Side-chain swaps in a minibinder for an AraC effector-binding domain

The starting design is a 63-residue, three-helix minibinder, modelled with its second helix lying against the target, an AraC effector-binding domain-containing protein from Bacillales.

Target sequence: MTGTIVRLPEKHFIGMSFSGSFQTLIAGMPGHWGDFLKRQDEIAQVIEPTVRYDISDENRSFQMHTEYVAVEVENFAHIPQKMVGFTIPARTYAKFTHVGPMTQVQNTYTQLFQWLHAQGLQMDESALRLERYDERYIPSMHAADRVENTYEIFIPLLDK

Starting binder: NDEEIEKELNKYSFVSLIFLLKRLMSLVDSVLFDGSEQGYSDEEIEGLQRELEIVQRIIARRQ

Backbone model:
């Protein structure tokens, strides 16, 4: 598996945040996507209506983990009740594509980290990891065992 | 205790285990690179690797 180095522009997101201890977060994960999907039509300024992001903030120092399920928006003119707006600055990522059943995601992540190390690249652990989902795989709606499941992983890279 | 860890992890849905896997793989990769500079002991690093192996085994069984 070969990664692609990409620079993404500044992006604005509106979505739902889910925070807590590690156990609290993962116990609620099956519901988080469903909760967002029920309300996503409340967001009016969506750039790509069929694209959704799972965005991970791994603040290990305080054992607090935050996950966002969100869509990219033009602006924050209106943020629905109990949603949040946030901005991710322009930065460089290693982009990888997963294709296959979700049981094979561990193979994708293994190859991803092997490729990063082979390139002399390192994840910026202070930045947000993005996972971009479109019509090829929608968590909570599509079966996890489909061979055609496809989504993109963006690993934030340390700046040199 | 591996048996207690596996028993607890088996309570989680497949979606939750995949989410845990992603976070554990990222963390293990980081601490293998410079975990002592981050304040992790060797015992803590070994424990993280063990938990990752258990999660990987559980996911493989649920194919």
């Amino acid at each position: 598996m070969t990664g692609t180095i990409v620079r993404l522009p500044e992006k604005h997101f509106i979505g739902m945040s889910f925070s807590g201890s590690f156990q609290t977060l993962i116990a609620g994960m099956p519901g988080h996507w469903g909760d967002f999907l029920k309300r996503q039509d409340e967001i009016a300024q969506v750039i790509e209506p069929t694209v959704r992001y799972d965005i991970s903030d791994e603040n290990r120092s305080f054992q607090m983990h935050t996950e966002y399920v969100a869509v990219e928006v033009e602006n924050f003119a209106h943020i629905p009740q109990k949603m949040v707006g946030f901005t991710i600055p322009a930065r460089t990522y290693a982009k990888f594509t997963h294709v296959g059943p979700m049981t094979q995601v561990q193979n994708t992540y293994t190859q991803l980290f092997q490729w990063l190390h082979a390139q002399g690249l390192q994840m910026d652990e202070s930045a947000l990891r993005l996972e971009r989902y479109d019509e090829r795989y929608i968590p909570s709606m599509h079966a996890a065992d489909r061979v055609e499941n496809t989504y993109e992983i963006f690993i934030p890279l340390l700046d040199k | 205790n591996d048996e207690e860890i596996e028993k607890e992890l088996n309570k989680y849905s497949f979606v939750s285990l995949i989410f845990l896997l992603k976070r554990l793989m990222s963390l293990v990769d980081s601490v293998l690179f410079d975990g002592s500079e981050q304040g992790y002991s060797d015992e803590e690093i070994e424990g993280l690797q063990r938990e990752l192996e258990i999660v990987q085994r559980i996911i493989a069984r649920r194919q």

Along that helix, binder F19 and L20 meet a hydrophobic patch that includes target F22, I26 and M29, while binder K22 and R23 form salt bridges with target E131 and E58. The third helix reaches target T103 and Q106. Every structure and binding outcome here is computed from a modelled interface, not measured.

Each variant is compared with the template, the best design so far, from which it is made. Swaps always refer to binder residues and carry forward only if the variant ranks higher.

Binder D29 rests on target F113 and hydrogen-bonds to target H117. What is the expected binding outcome of D29Y?

Prediction: Probably unchanged binding. Tyrosine keeps the contact with target F113 and gives up the hydrogen bond at no apparent net cost.

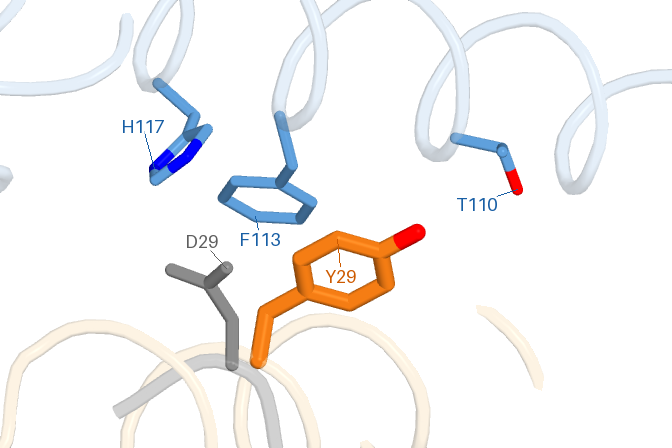
D29Y beside target T110, F113 and H117, with the old side chain gray, the new one orange and target residues blue. Dashes in these pictures mark polar contacts in a single prediction; the text counts only contacts that most of the models share.

Glutamine offers a neutral, polar alternative to the same aspartate. Which direction does binding move with D29Q?

Prediction: Nowhere; it stays flat. Again the packing on target F113 survives and the bond to target H117 goes, suggesting that this bond is dispensable.

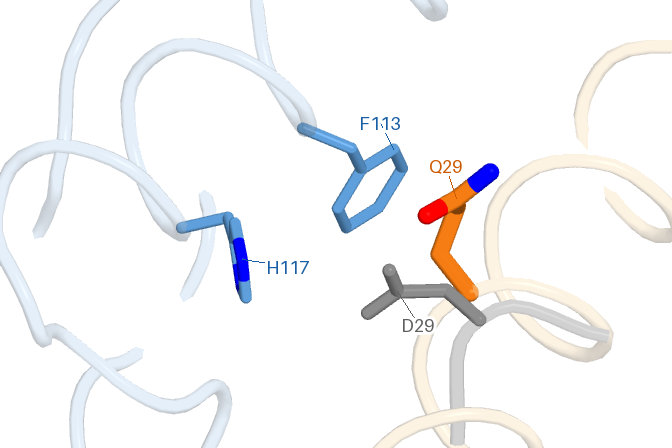
D29Q beside target F113 and H117.

Neither E8, in the binder's first helix, nor Y40, in a loop, holds a steady target contact. Would E8L+Y40Q bind more weakly than the template, or more strongly?

Prediction: More weakly, most likely. No reliable bound arrangement emerges, and the original contacts do not explain why.

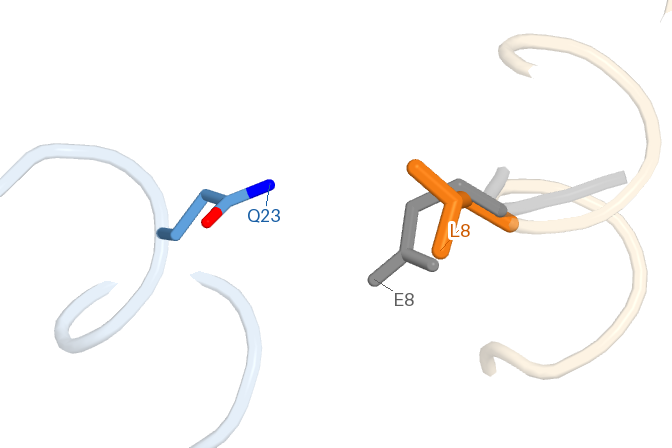
E8L, overlaid on the template's pose, near target Q23.

Binder K22 lies against target V105 and Y109 and pairs with target E131. True or false: K22V would outperform the template.

Prediction: False, the two would tie. Valine retains only target Y109, so the salt bridge seems unnecessary in this template.

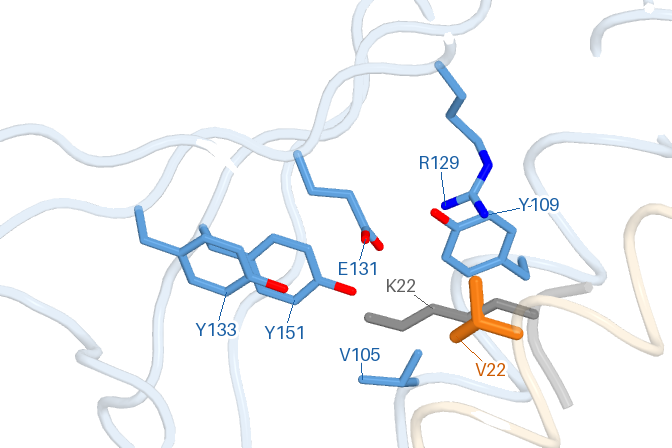
K22V among target V105, Y109, E131 and Y133.

Binder I18, in the second helix, only grazes target M102. What should we expect from I18E?

Prediction: Probably diminished binding. The binder's placement becomes uncertain, perhaps because a charged group is costly to bury beside methionine.

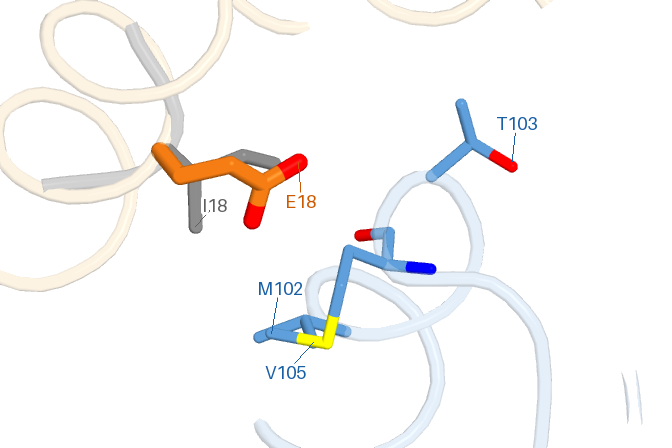
I18E, overlaid on the template's pose, near target M102, T103 and V105.

Binder F19 nestles against target L25, M29 and E67, while D29 meets target F113 and H117. Which way does binding move with F19D+D29A?

Prediction: Downward. The complex cannot be modelled with confidence. Since position 29 tolerates other swaps, putting a charge in place of the ring at 19 is the likelier cause, though it is not tested alone.

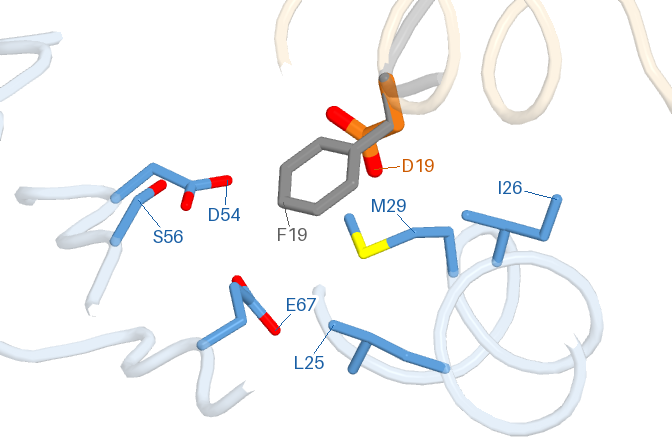
F19D, overlaid on the template's pose, among target L25, M29, D54 and E67.

Binder L27, in the second helix, touches only target R60. Would L27F make binding weaker or stronger?

Prediction: Much stronger, most likely, and L27F enters the template. The ring reaches target F22 and E58 as well as R60, probably filling space that leucine leaves open. Elsewhere, binder Y12 shifts onto target Q23, and binder S16 bonds to the backbone of target A27.

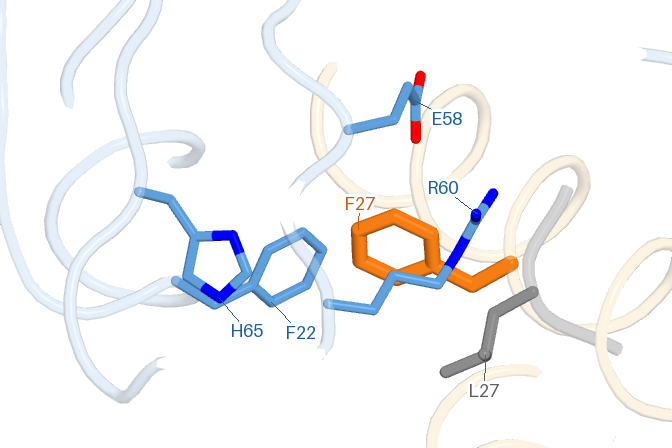
L27F among target F22, E58, R60 and H65.

Binder Y12, in a loop, now hydrogen-bonds to target Q23 and leans on target A27, while binder E51 brushes that same Q23. True or false: Y12F+E51S would beat the template.

Prediction: False, it would fall far behind. No dependable pose emerges. Phenylalanine lacks the hydroxyl for a side-chain hydrogen bond, a plausible cause, although E51S may contribute.

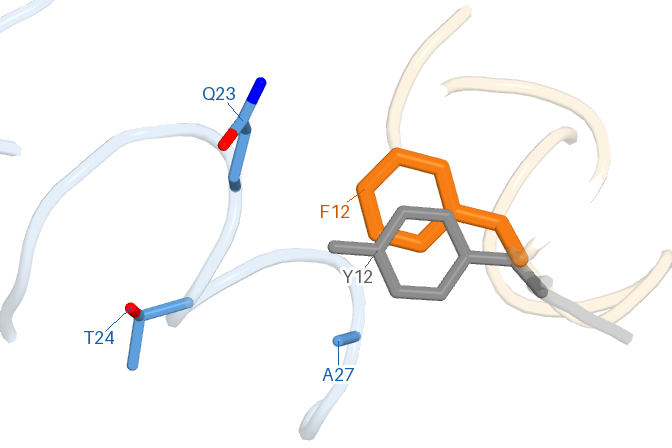
Y12F near target Q23, T24 and A27.

Binder K22 now adds a hydrogen bond with target Y133 to its earlier contacts, and Y40 rests on target R60, bonding to its backbone. What is the expected outcome of K22R+Y40F?

Prediction: Probably greatly diminished binding. Both swaps look conservative, yet the binder has no clear placement. Arginine's larger head may fit poorly, the lost tyrosine hydroxyl may matter, or both.

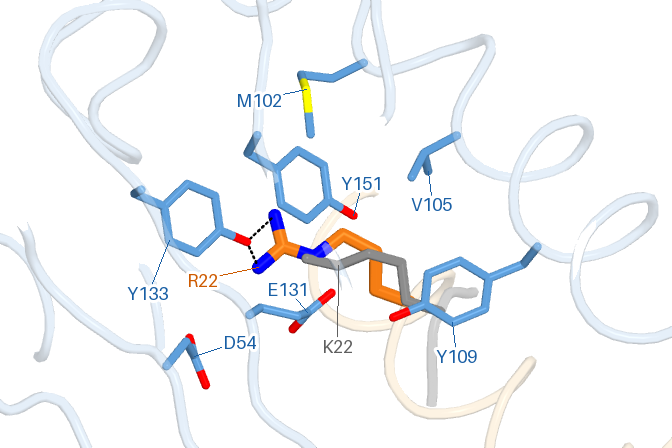
K22R among target V105, Y109, E131 and Y133.

Binder F27 sits against target F22, E58 and R60, and loop residue Q38 skims target E125. Where does binding go with F27W+Q38M?

Prediction: Sharply downward. Tryptophan keeps target F22 and R60 and bonds to the backbone of target E58, while methionine still only skims its neighbor. Binder Y12 loses target Q23, so the larger ring may be displacing the binder, though neither swap is isolated.

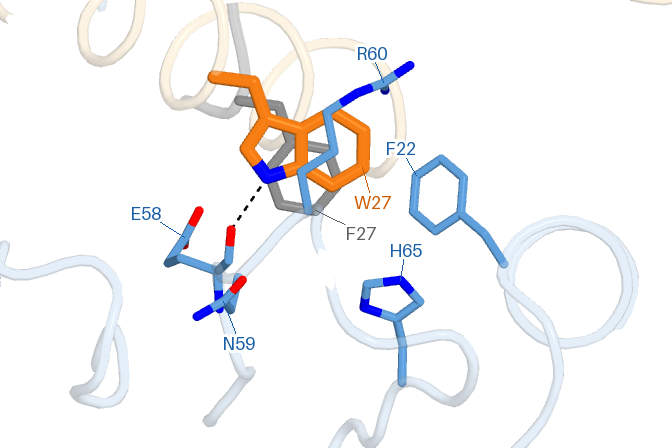
F27W among target F22, E58 and R60.

Consider binder Q38 alone, with its faint contact to target E125. Would Q38Y bind more weakly or more strongly?

Prediction: Far more weakly, most likely. Tyrosine gains packing against target R60 and E125 and a hydrogen bond to the latter, but binder Y12 and S16 lose their bonds to target Q23 and A27. A local gain apparently costs a better fit elsewhere.

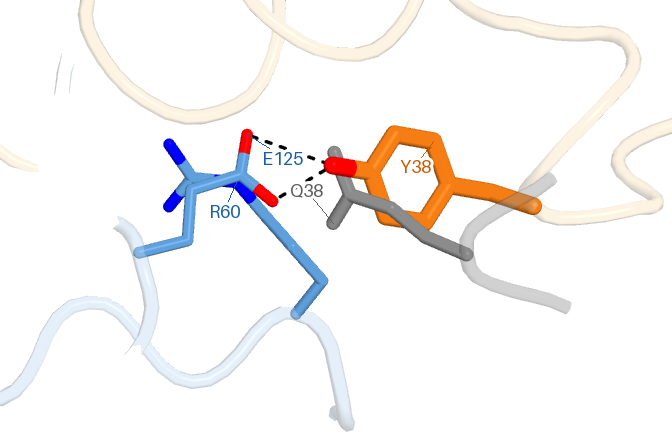
Q38Y beside target R60 and E125.

Binder S30, in the second helix, touches and hydrogen-bonds to target E125. True or false: S30R would outperform the template.

Prediction: False, it would underperform by a wide margin. Arginine forms a salt bridge with target E125 and bonds to the backbone of target E58, but also approaches the positive target R60. Repulsion, along with lost packing at binder Y12, S16 and F19, may outweigh the gains.

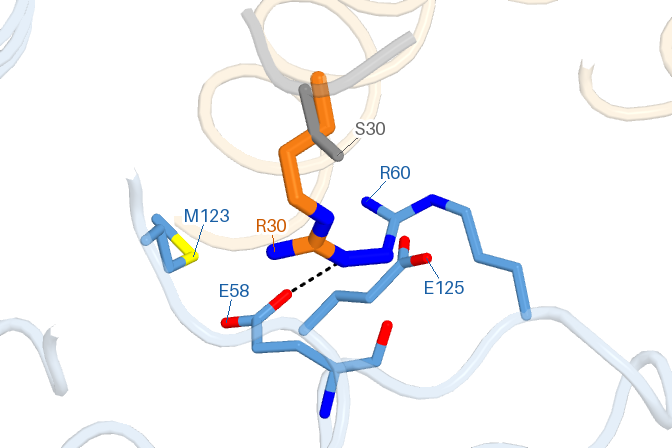
S30R among target E58, R60 and E125.

Binder F14, early in the second helix, leans on target T103. What outcome should F14M bring?

Prediction: Probably much weaker binding. Methionine keeps that contact, so local packing offers no explanation. Binder Y12 and S16 move toward target I26, hinting at a less favorable seating.

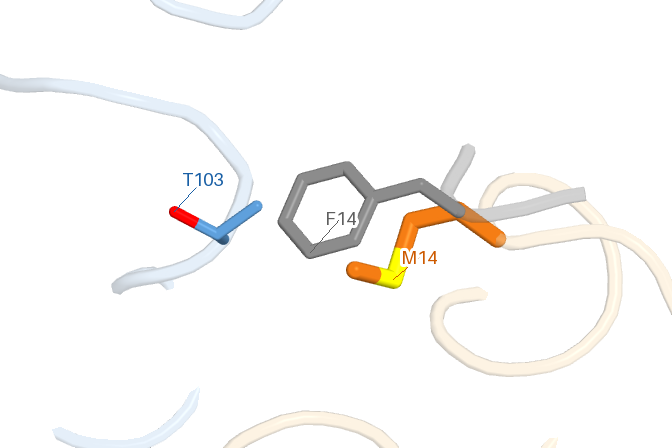
F14M beside target T103.

Binder L24 touches target F22, and Y40 holds onto target R60. Which direction does binding move with L24E+Y40F?

Prediction: Steeply downward. Glutamate stays against target F22, a poor partner for a charge, and F40 has no lasting target contact. Either change could account for the drop.

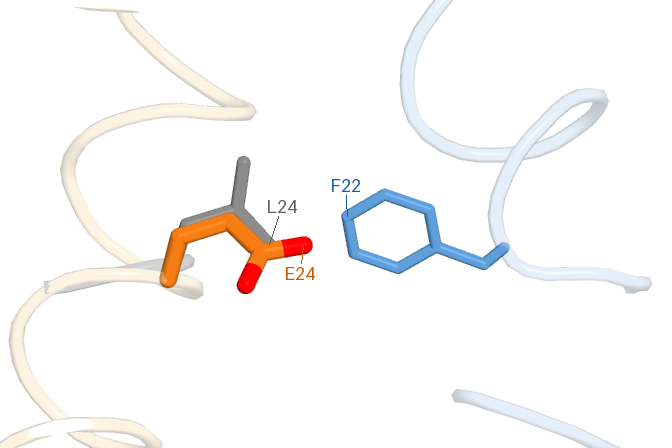
L24E beside target F22.

Binder R23 lies along target F22, I26 and S56 and now pairs with target E67, close to the positive target R129. The binder's terminal Q63 touches target T103. Would R23F+Q63M weaken binding or strengthen it?

Prediction: Weaken it greatly, most likely. The modelled complex is unreliable. Removing the salt bridge is a reasonable suspect, though Q63M cannot be excluded.

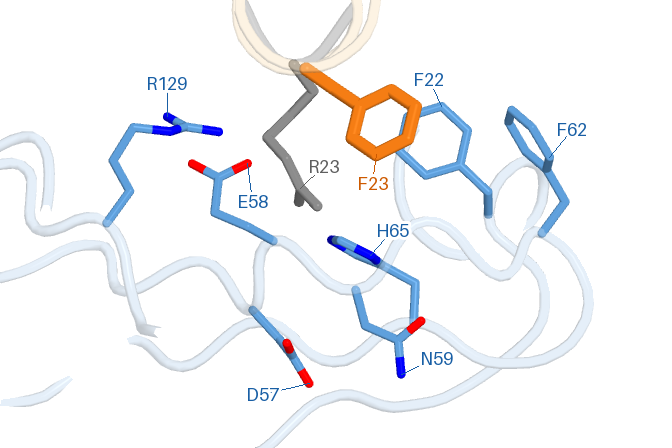
R23F among target F22, E58, F62 and R129.

Binder I18 now rests on target M102, and R23 has the contacts just described. True or false: I18M+R23W would beat the template.

Prediction: False, it would trail far behind. Again a variant with a ring at 23 finds no convincing pose. That is consistent with a need for a flexible, positive side chain, although both tests include a second swap.

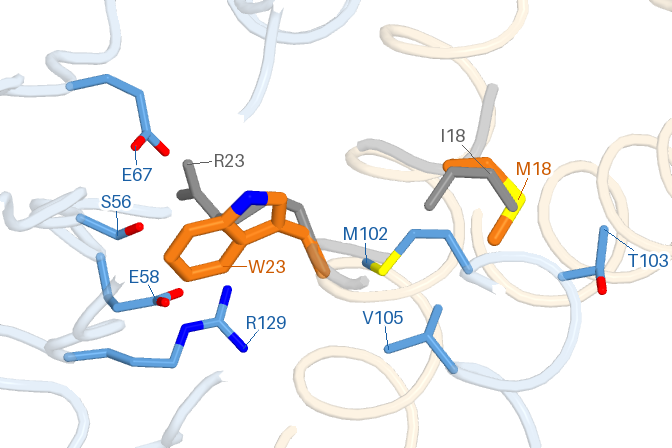
I18M+R23W, overlaid on the template's pose, near target S56, E67, M102 and R129.

Binder F27 contacts target F22, E58 and R60, and F33 lies against target H117. What is the expected outcome of F27L+F33H?

Prediction: Probably greatly diminished binding. Histidine keeps target H117 and adds a hydrogen bond to it, but leucine scarcely reaches target R60. Given the effect of L27F alone, losing that ring is the likely cause.

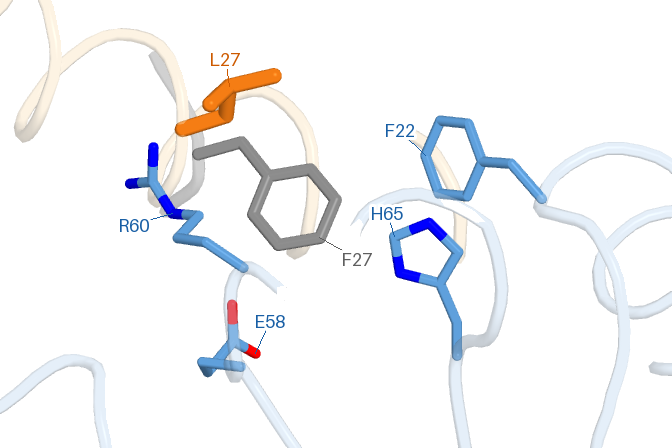
F27L among target F22, E58, R60 and H65.

Binder D34, late in the second helix, hydrogen-bonds to target Q122. Which way does binding move with D34L?

Prediction: Upward, and D34L joins L27F in the template. Leucine settles against target F113, L116 and H117, a largely nonpolar surface that probably suits it better than a carboxylate.

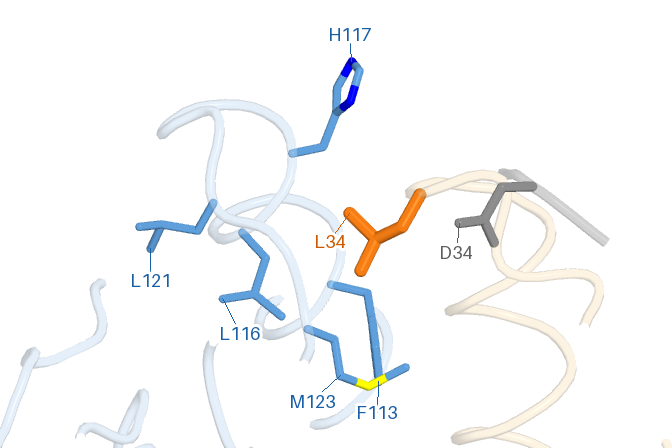
D34L, with the earlier binder overlaid on the variant's pose, near target F113, L116 and H117.

Midway along the second helix, binder L21 touches target V105 and Q106, and M25 touches target Q106 and Y109. Would L21N+M25Q bind more weakly or more strongly?

Prediction: More strongly, most likely, and both swaps are kept. Both residues stay against target Q106, with asparagine hydrogen-bonding to it and glutamine to target T110. Amides seem to match this polar stretch, though their separate contributions are unknown.

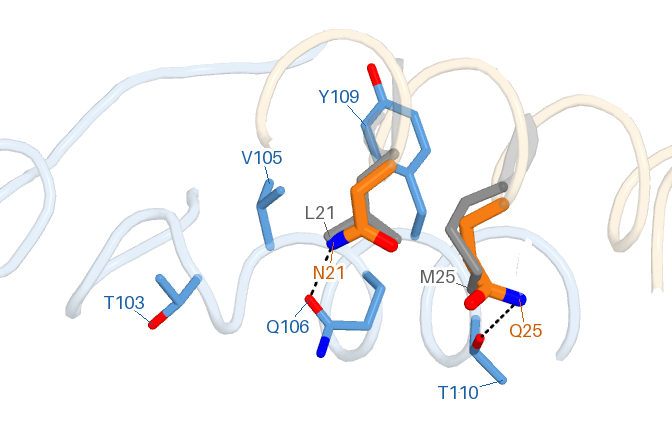
L21N+M25Q beside target V105, Q106, Y109 and T110.

The best design overall carries L21N+M25Q+L27F+D34L. Its interface is confidently modelled, and it is predicted to bind far better than the start.

Final binder: NDEEIEKELNKYSFVSLIFLNKRLQSFVDSVLFLGSEQGYSDEEIEGLQRELEIVQRIIARRQ

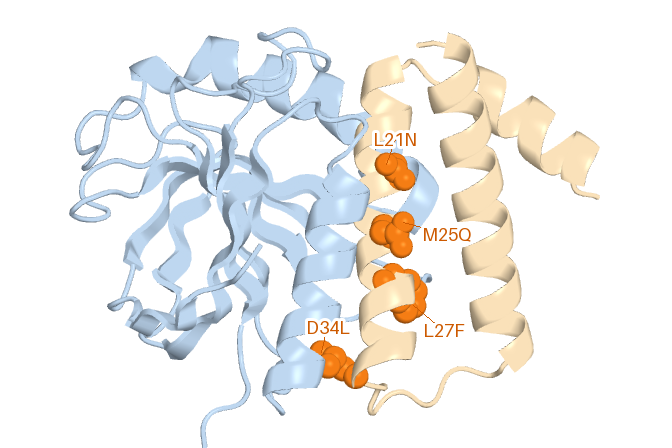
The final complex, with the target pale blue, the binder pale orange and the side chains of L21N+M25Q+L27F+D34L as orange spheres.

For this target, the predictions favor a helix that matches nonpolar and polar patches in turn. The clearest preferences are phenylalanine at binder position 27, which ends up against target R60 and F62, and leucine at 34, against target F113, L116 and H117. Amides at 21 and 25 are favored as a pair, facing target Q106 and T110.

The predictions also favor keeping binder F14 by target T103, nonpolar I18 by target M102, and a small S30. Less directly, paired swaps support an aromatic F19, a nonpolar L24, a positive R23 near target E67, and the hydroxyl-bearing Y12 and Y40 in the binder's loops. In the starting design, position 29 tolerates tyrosine or glutamine, and 22 tolerates valine.

The modelled results argue against acids at binder 18, 19 or 24, rings at 23, arginine at 30, tyrosine at 38 and possibly tryptophan at 27. Extra contacts near target R60 and E125 are not expected to help when they loosen the binder's hold on target Q23 and A27.